The target is a DUF4864 domain-containing protein from Alphaproteobacteria, and the sequence shown may be only one domain of it: MRYVIALLLAISLAPAGLRAQGSEIPDVIRDQISAFQADDFTAAFDHASPTIKRLFGTPERFGQMVQSGYPMVYRPADVQMLDLREMGAARIQRVMIRDAEGRLHFLDYQMIPSDAGWQIDGVQIVRDGQVGA
The binder is a nanobody, a single antibody domain that grips mainly through three loops, CDR1, CDR2 and CDR3; it starts as: QVQLQESGGGSVQPGGSLTLSCAASGYGYFTLLDGWFRQAPGKENEGVAAIDFFDGSTTYADSVKGRFTISRDNAKDTVYLRMNSLKPEDTAIYYCASRRLDLLSWRAEDYWGQGTQVTVSS

The predicted pose of the binder on its target:
Amino acid sequence: MRYVIALLLAISLAPAGLRAQGSEIPDVIRDQISAFQADDFTAAFDHASPTIKRLFGTPERFGQMVQSGYPMVYRPADVQMLDLREMGAARIQRVMIRDAEGRLHFLDYQMIPSDAGWQIDGVQIVRDGQVGA
Amino acid sequence: QVQLQESGGGSVQPGGSLTLSCAASGYGYFTLLDGWFRQAPGKENEGVAAIDFFDGSTTYADSVKGRFTISRDNAKDTVYLRMNSLKPEDTAIYYCASRRLDLLSWRAEDYWGQGTQVTVSS
Repeated sequence: MRYVIALLLAISLAPAGLRAQGSEIPDVIRDQISAFQADDFTAAFDHASPTIKRLFGTPERFGQMVQSGYPMVYRPADVQMLDLREMGAARIQRVMIRDAEGRLHFLDYQMIPSDAGWQIDGVQIVRDGQVGA
Repeated sequence: QVQLQESGGGSVQPGGSLTLSCAASGYGYFTLLDGWFRQAPGKENEGVAAIDFFDGSTTYADSVKGRFTISRDNAKDTVYLRMNSLKPEDTAIYYCASRRLDLLSWRAEDYWGQGTQVTVSS
């Protein structure tokens, strides 16, 4: 009767210094929203991806779009980070925003990696029928 | 999705005037830029005029500068091209175009009308 004592390799630790990518993504989004609340469109635009920067050209044009198209992002009453999903090298951070009138909005932030950290490549408004995923 | 409907085309004598309109329908979009293009027979499509949604600044082709005026009514989501001092060489199919951001998908798209004929002849 042979006993095979499998002295299993010690559990390899996760790489030291690897930041959980989810913990940085909420900080980037909150930093951009804080910049909007301060009317610091240059700082808000710095978080945008190269694609978004090319689309709008200047912080001022970007700020005008956000004020008109995303008033809940421009002046939120409350911001809550929900599920983070992987999509290749990108991540989709779902965010719930309560606006000044108490209405709830669900937004999907498409986040891309860069040498300077995560950048915002798009913000999709989630229709009511798609909430709950 | 955005639909664009041109109107106001027709026939006019040289020196005459016409105003083209382009009414947009749809919701959930943010307008970035509106413009007019034209295509004369046997020629390539030519940009005529554009208006920036953000600051209202306008751009014109050299061939129409001083004669044509682009404007926009934001409440009606309608862009206009007022054409004065019309010449035979202004004869073309005129198209409105609009670049818009879809707020549900975060994508910028270009939308085109079907075109309206302008004929300038004596």

Residues are numbered sequentially along each chain. Every structure and outcome here is computed, not measured, so take each statement about binding as a model's prediction.

What does the site look like? On the target, helical residues I52, L55, F56, M65 and G69 offer a largely greasy surface, with R61, Q64 and S68 adding polarity and a positive charge. Beside them lie Y70 and a strand running from D121 to I125, with R127 just past it. On the binder, F30 in CDR1 lies against M65 and S68. In CDR2, D52 and D55 form salt bridges with R61, while F54 rests on F56, R61 and Q64. CDR3 brings L101, L103, L104, S105 and W106 to M65, Y70 and the strand.

Now, what happens if S105 takes a larger polar side chain? The first candidate carries S105→N in CDR3. In the parent, the backbone of S105 hydrogen-bonds to the target's Q124. By the model, this candidate is less likely to bind, and the parent stays. No reliable placement emerges for N105, so there are no new contacts to read. Perhaps the bulkier amide disturbs a spot where the backbone does the work, but that is only an inference.

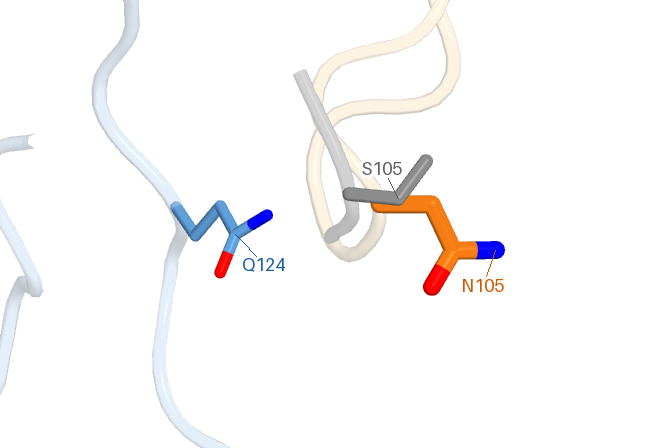
S105→N beside the target's Q124, laid onto the parent's pose, with the old side chain gray, the new one orange and the target blue. In every panel, a dashed line is a polar contact in that particular model; the description keeps to bonds found in a majority of the models.

Does the acid at position 52 matter when D55 also reaches the same arginine? The next candidate has D52→I in CDR2, replacing a side chain that forms a salt bridge with the target's R61. It scores below the parent, which is kept. The model gives no dependable position for I52. The likely reason is charge: isoleucine is greasy and neutral, so it cannot pair with R61.

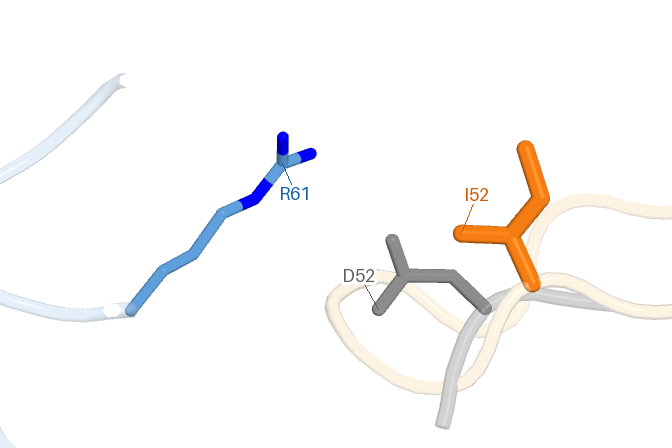
D52→I in CDR2, with the target's R61.

What about a residue that touches nothing consistently? A108, late in CDR3, has no steady contact with the target. The candidate makes it slightly larger and greasier: A108→V. Computed binding goes up by a large margin, and this candidate becomes the parent. V108 now rests on the target's L55. Around it, L103 adds contact with I125, and the backbone hydrogen bond to Q124 passes from S105 to L104, while W106 leaves M65. A plausible reason is that valine's extra bulk fills space beside a greasy leucine.

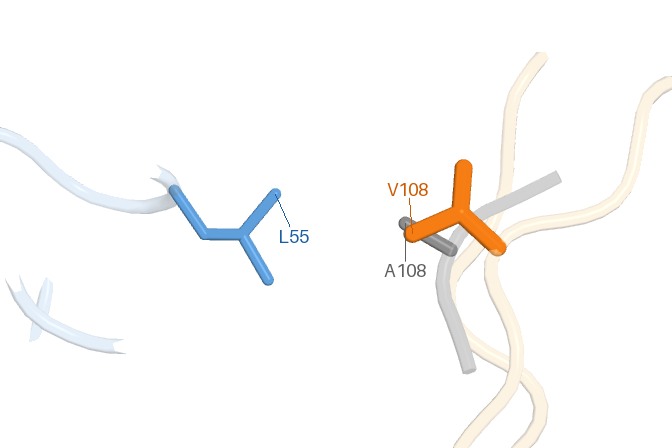
A108→V in CDR3, with the target's L55.

Can an aromatic ring in CDR2 carry a hydroxyl? F54 lies on the target's F56, R61 and Q64, and the substitution is F54→Y. The candidate scores far below the parent, so phenylalanine stays. Y54 still meets R61 and Q64, but it exchanges F56 for E60. The added hydroxyl makes the ring more polar, which may suit it less to a place beside F56.

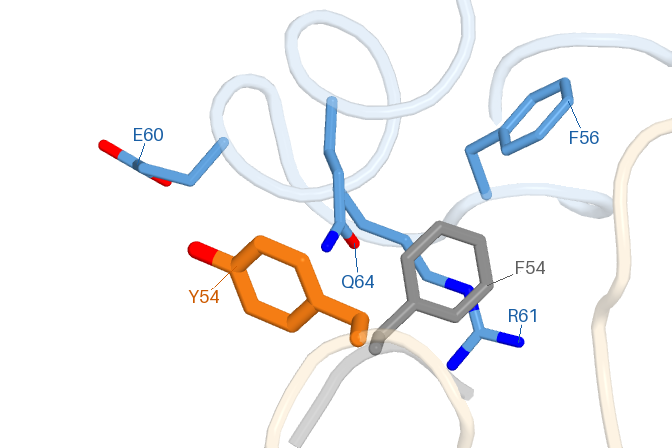
F54→Y in CDR2, with the target's F56, E60, R61 and Q64.

In CDR1, does F30 need to be aromatic, or will any greasy side chain serve? F30 covers the target's Q64, M65 and S68, and the candidate tries F30→L. By the model it is far less likely to bind, and the parent is unchanged. L30 keeps M65 but loses Q64 and S68. Nearby, F54 shifts from F56 towards M65, and the backbone hydrogen bond to Q124 returns from L104 to S105. Leucine is smaller and lacks the flat ring, which may explain the lost cover.

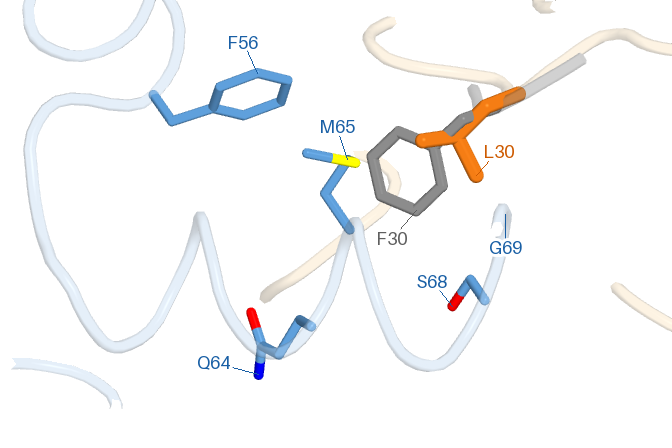
F30→L in CDR1, with the target's F56, Q64, M65, S68 and G69.

If a small polar residue sits at the edge of the strand, would a large aromatic one find more to hold? In the current parent, S105 makes only slight contact with the target's Q124. The substitution is S105→F. Computed binding goes down, and serine remains. F105 makes no more of Q124 than serine did. A big greasy side chain that gains no contact probably brings a cost without a return, though the contacts alone do not prove it.

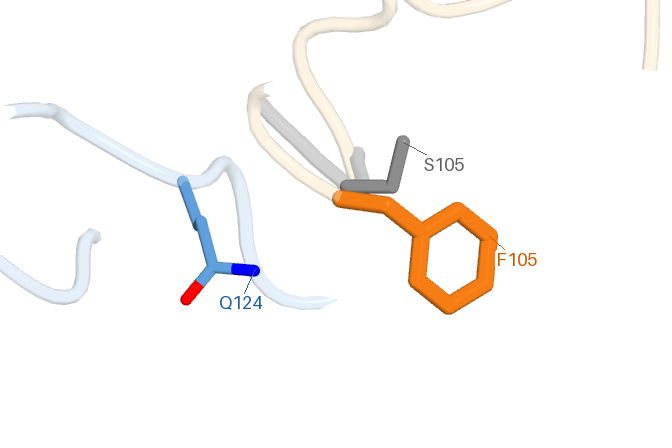
S105→F in CDR3, with the target's Q124.

Must the large ring at 106 be tryptophan? W106 lies on the target's I52, Y70, G122, V123 and Q124, and its side chain hydrogen-bonds to the backbone of D121. The candidate has W106→F, a smaller ring that cannot form that bond. It scores above the parent and takes its place. F106 keeps I52, G122 and V123 and gives up Y70, Q124 and the bond to D121. Elsewhere, L101 now meets M65, and the backbone of S105 bonds to Q124. The smaller ring may let the rest of the loop settle better, but this is inferred from those neighboring gains.

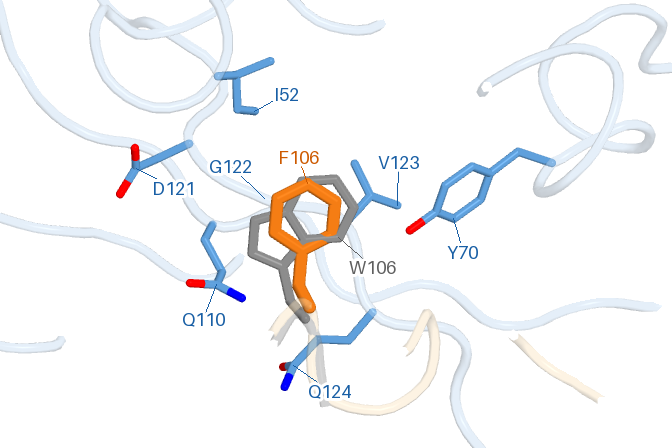
W106→F in CDR3, with the target's I52, Y70, Q110, D121, G122, V123 and Q124.

What does L103 contribute through its side chain, given that its backbone also bonds to the target? The side chain rests on the target's G69, Y70 and I125, while the backbone hydrogen-bonds with the backbone of I125. The candidate carries L103→S. Its score falls far below the parent's, and leucine is retained. The model offers no trustworthy placement for S103. Serine is small and polar, a poor replacement for a greasy side chain beside Y70 and I125.

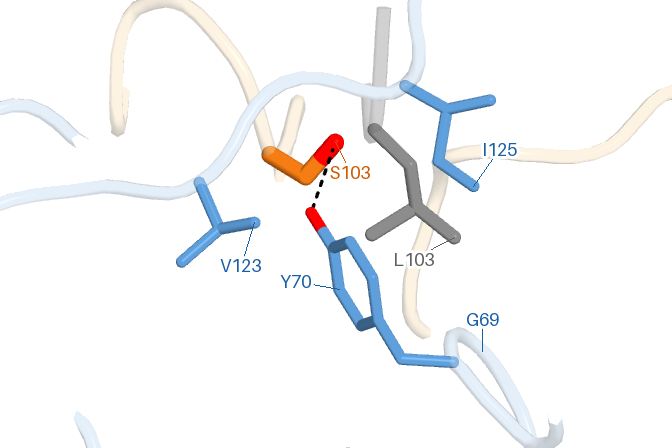
L103→S in CDR3, with the target's G69, Y70, V123 and I125.

Could a longer, more flexible side chain reach the target's M65 better than leucine does? L101 rests on that methionine, and the substitution is L101→M. The model makes this candidate much less likely to bind, so it is set aside. M101 has no position that can be trusted. Methionine is also greasy, so polarity does not explain the drop; its different shape and greater flexibility may, but the contacts leave the matter open.

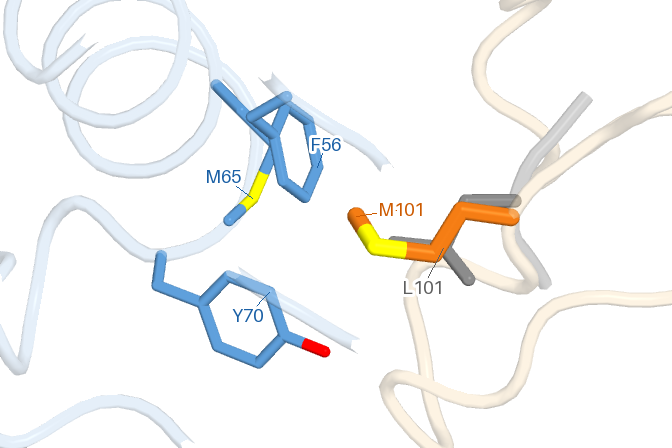
L101→M in CDR3, with the target's F56, M65 and Y70.

With phenylalanine now at 106, would a hydroxyl on the ring help? F106 touches the target's I52, G122 and V123, and the candidate has F106→Y. Computed binding drops steeply, and F106 stays. Yet Y106 touches the same I52, G122 and V123, so the listed contacts do not explain the loss. One possibility is that the hydroxyl is left in greasy surroundings without a partner, since no new hydrogen bond appears.

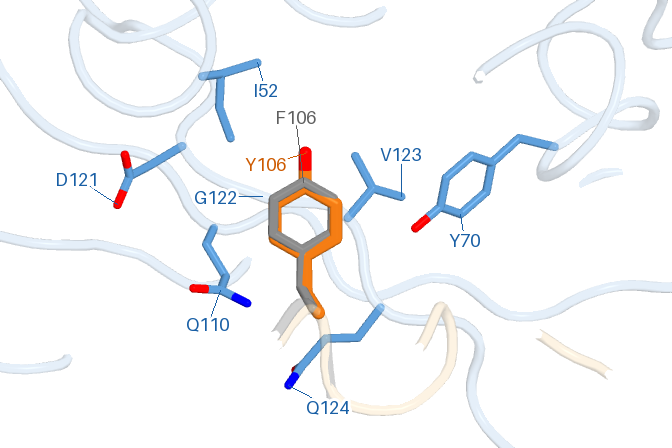
F106→Y in CDR3, with the target's I52, Y70, Q110, D121, G122, V123 and Q124.

What if the side chain at 103 is removed altogether, leaving the backbone free to bond? L103 still covers the target's G69, Y70 and I125 and pairs backbone to backbone with I125. The substitution is L103→G. The candidate is far less likely to bind, by the model, and the parent holds. The binder now sits differently on the target, and the backbone of G103 bonds with that of V123 instead of I125. Without its greasy side chain, and with glycine's extra flexibility, the loop has probably lost an anchor.

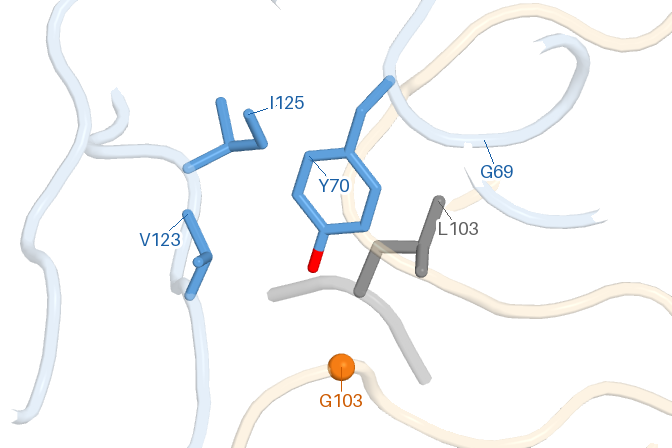
L103→G in CDR3, with the target's G69, Y70, V123 and I125.

Can position 105 accept a negative charge? The backbone of S105 hydrogen-bonds to the target's Q124, and the candidate has S105→E. It scores level with the parent, so nothing is gained and serine is kept. The backbone of E105 makes the same bond to Q124. The side chain adds no listed contact, which fits a substitution that neither helps nor harms.

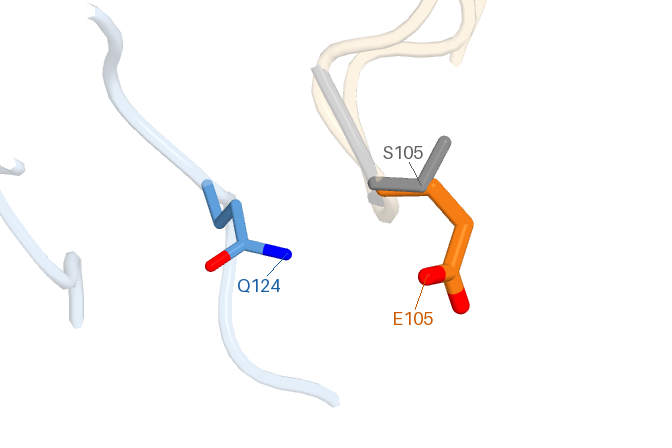
S105→E in CDR3, with the target's Q124.

Would a shorter greasy side chain do at 101? L101 rests on the target's M65, and the substitution is L101→V. Computed binding goes down sharply, and leucine stays in the parent. V101 has no placement clear enough to interpret. Valine is shorter than leucine, so it may not fill the space against M65 as well.

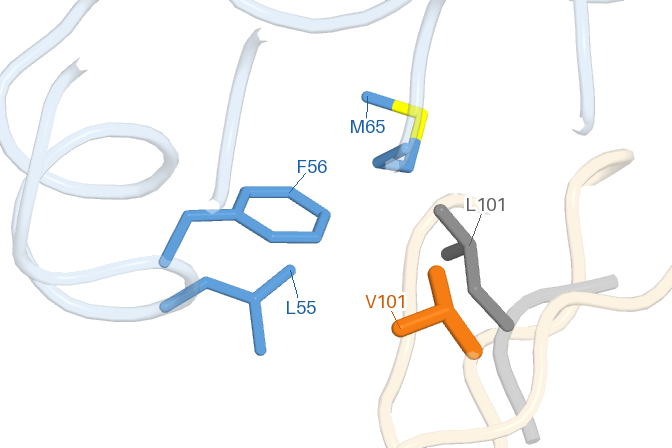
L101→V in CDR3, with the target's L55, F56 and M65.

Does F54 need to be greasy, or only ringed? It lies on the target's F56, R61 and Q64, and the candidate swaps in a smaller, more polar ring: F54→H. The score lands far below the parent's, which goes on unchanged. The model does not settle on a position for H54. Histidine is a less greasy partner for F56, and any positive charge it carries would be unwelcome near R61.

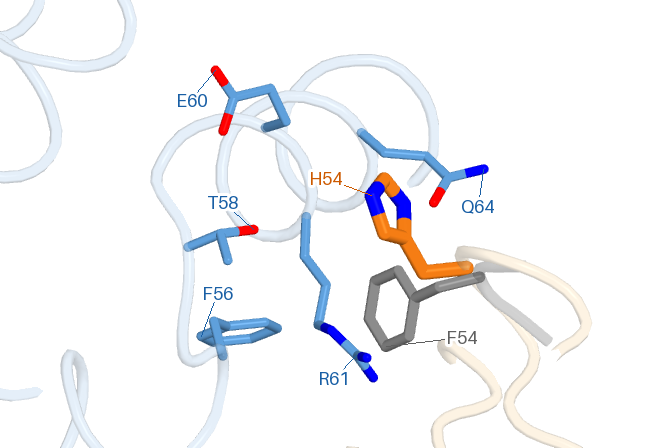
F54→H in CDR2, with the target's F56, T58, E60, R61 and Q64.

How much can a residue at the margin matter? L32, in CDR1, only grazes the target's L55 and F56, and the substitution L32→V trims it slightly. This candidate is much less likely to bind, by the model, so L32 remains. V32 cannot be placed reliably. Such slight contact does not account for so large a drop. Perhaps leucine also helps to support the binder's own loops, but nothing here shows that directly.

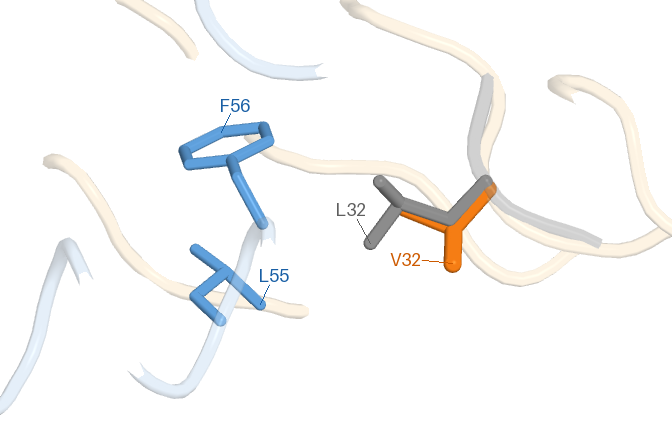
L32→V in CDR1 beside the target's L55 and F56, laid onto the parent's pose.

Does leucine at 30 fare differently now that position 106 holds phenylalanine? F30 again covers the target's Q64, M65 and S68, and the candidate again has F30→L. It scores below the parent, and F30 is kept. L30 holds M65 and S68 but loses Q64. Other contacts slip too: F54 leaves F56, L101 leaves M65, and D55 loses its salt bridge with R61. The smaller side chain, without a ring, seems to steady this side of the interface less well.

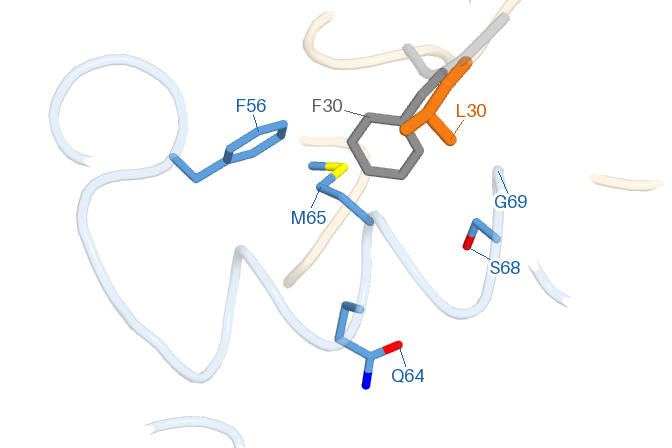
F30→L in CDR1, in the parent with F106, with the target's F56, Q64, M65, S68 and G69.

If leucine is smaller than the parent's residue, what about something larger? The candidate has F30→W, putting a bigger aromatic where F30 meets the target's Q64, M65 and S68. Computed binding falls a long way, and the parent stands. W30 has no position worth reading. The ring is still aromatic, so size is the likelier problem: tryptophan may be too bulky for this place.

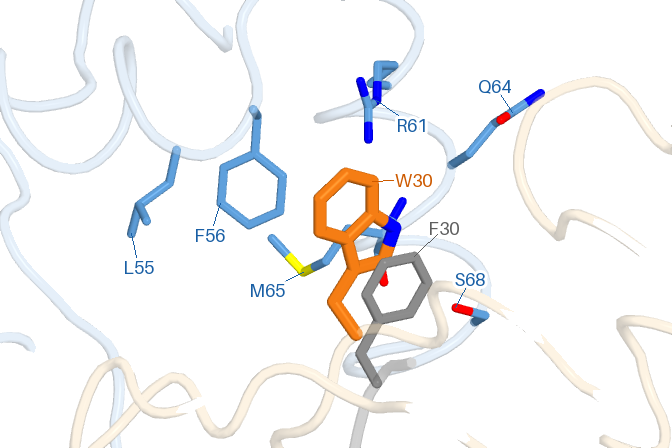
F30→W in CDR1, with the target's L55, F56, R61, Q64, M65 and S68.

And can position 103 take a rigid residue? L103 rests on the target's G69, Y70 and I125, and its backbone bonds with that of I125. The substitution is L103→P. By the model, this candidate is far less likely to bind, and it is not carried forward. P103 gets no firm placement. Proline lacks the backbone N–H that other residues have and restricts the loop's shape, so both the pairing and the fit may suffer.

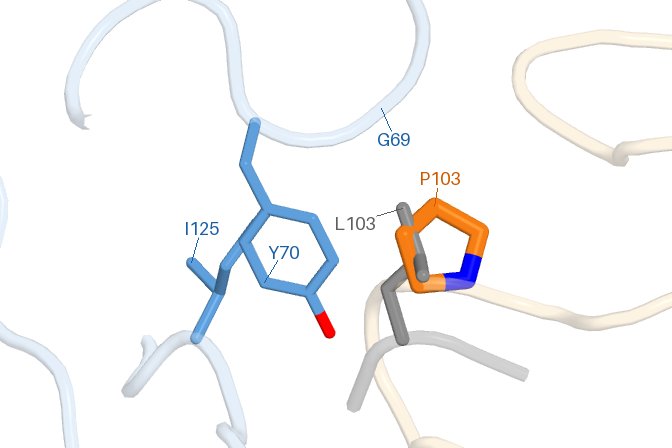
L103→P in CDR3, with the target's G69, Y70 and I125.

So which design stands at the end? It is the parent carrying A108→V and W106→F, and it scores far above the starting nanobody: QVQLQESGGGSVQPGGSLTLSCAASGYGYFTLLDGWFRQAPGKENEGVAAIDFFDGSTTYADSVKGRFTISRDNAKDTVYLRMNSLKPEDTAIYYCASRRLDLLSFRVEDYWGQGTQVTVSS

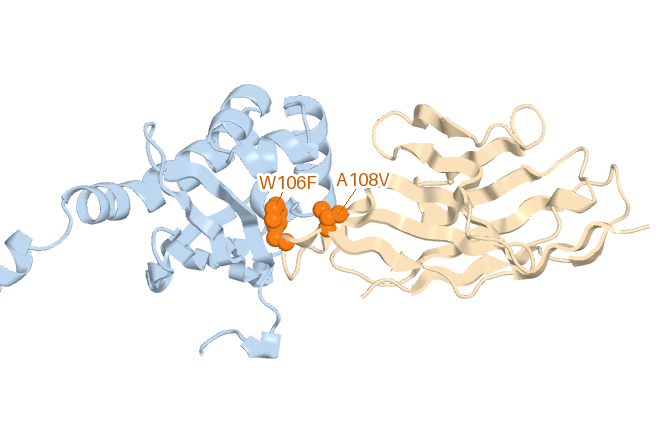
The whole final complex, with the target in pale blue, the binder in pale orange, and the side chains that differ from the start shown as orange spheres.

What, then, does this target want from a binder, as far as the predictions go?

They favor greasy side chains of a particular size in CDR3. Position 103 wants leucine against G69, Y70 and I125; serine, glycine and proline all score far lower. Position 101 wants leucine near M65, as methionine and valine both fall well short. Position 106 favors phenylalanine against I52, G122 and V123: it scores above tryptophan, and tyrosine scores far below it. At 108, valine beside L55 is much better than alanine.

In CDR1 and CDR2, phenylalanine is favored at both 30 and 54. At 30, leucine and tryptophan both lose. At 54, tyrosine and histidine do, which argues against adding polarity beside F56. L32 also seems worth keeping, though its contacts do not say why.

R61 calls for negative charge. Replacing D52 with isoleucine lowers the score, and D55 pairs with the same arginine, though no substitution tests D55 itself.

Position 105 is different, because its backbone makes the bond to Q124. Glutamate is tolerated there, while asparagine and phenylalanine score lower, each tried in an earlier parent.

What should be avoided? Polar groups placed on the greasy contacts, and the assumption that a similar or larger side chain will do. The predictions favor close fit over sheer size, and only experiment can say whether any of these designs binds.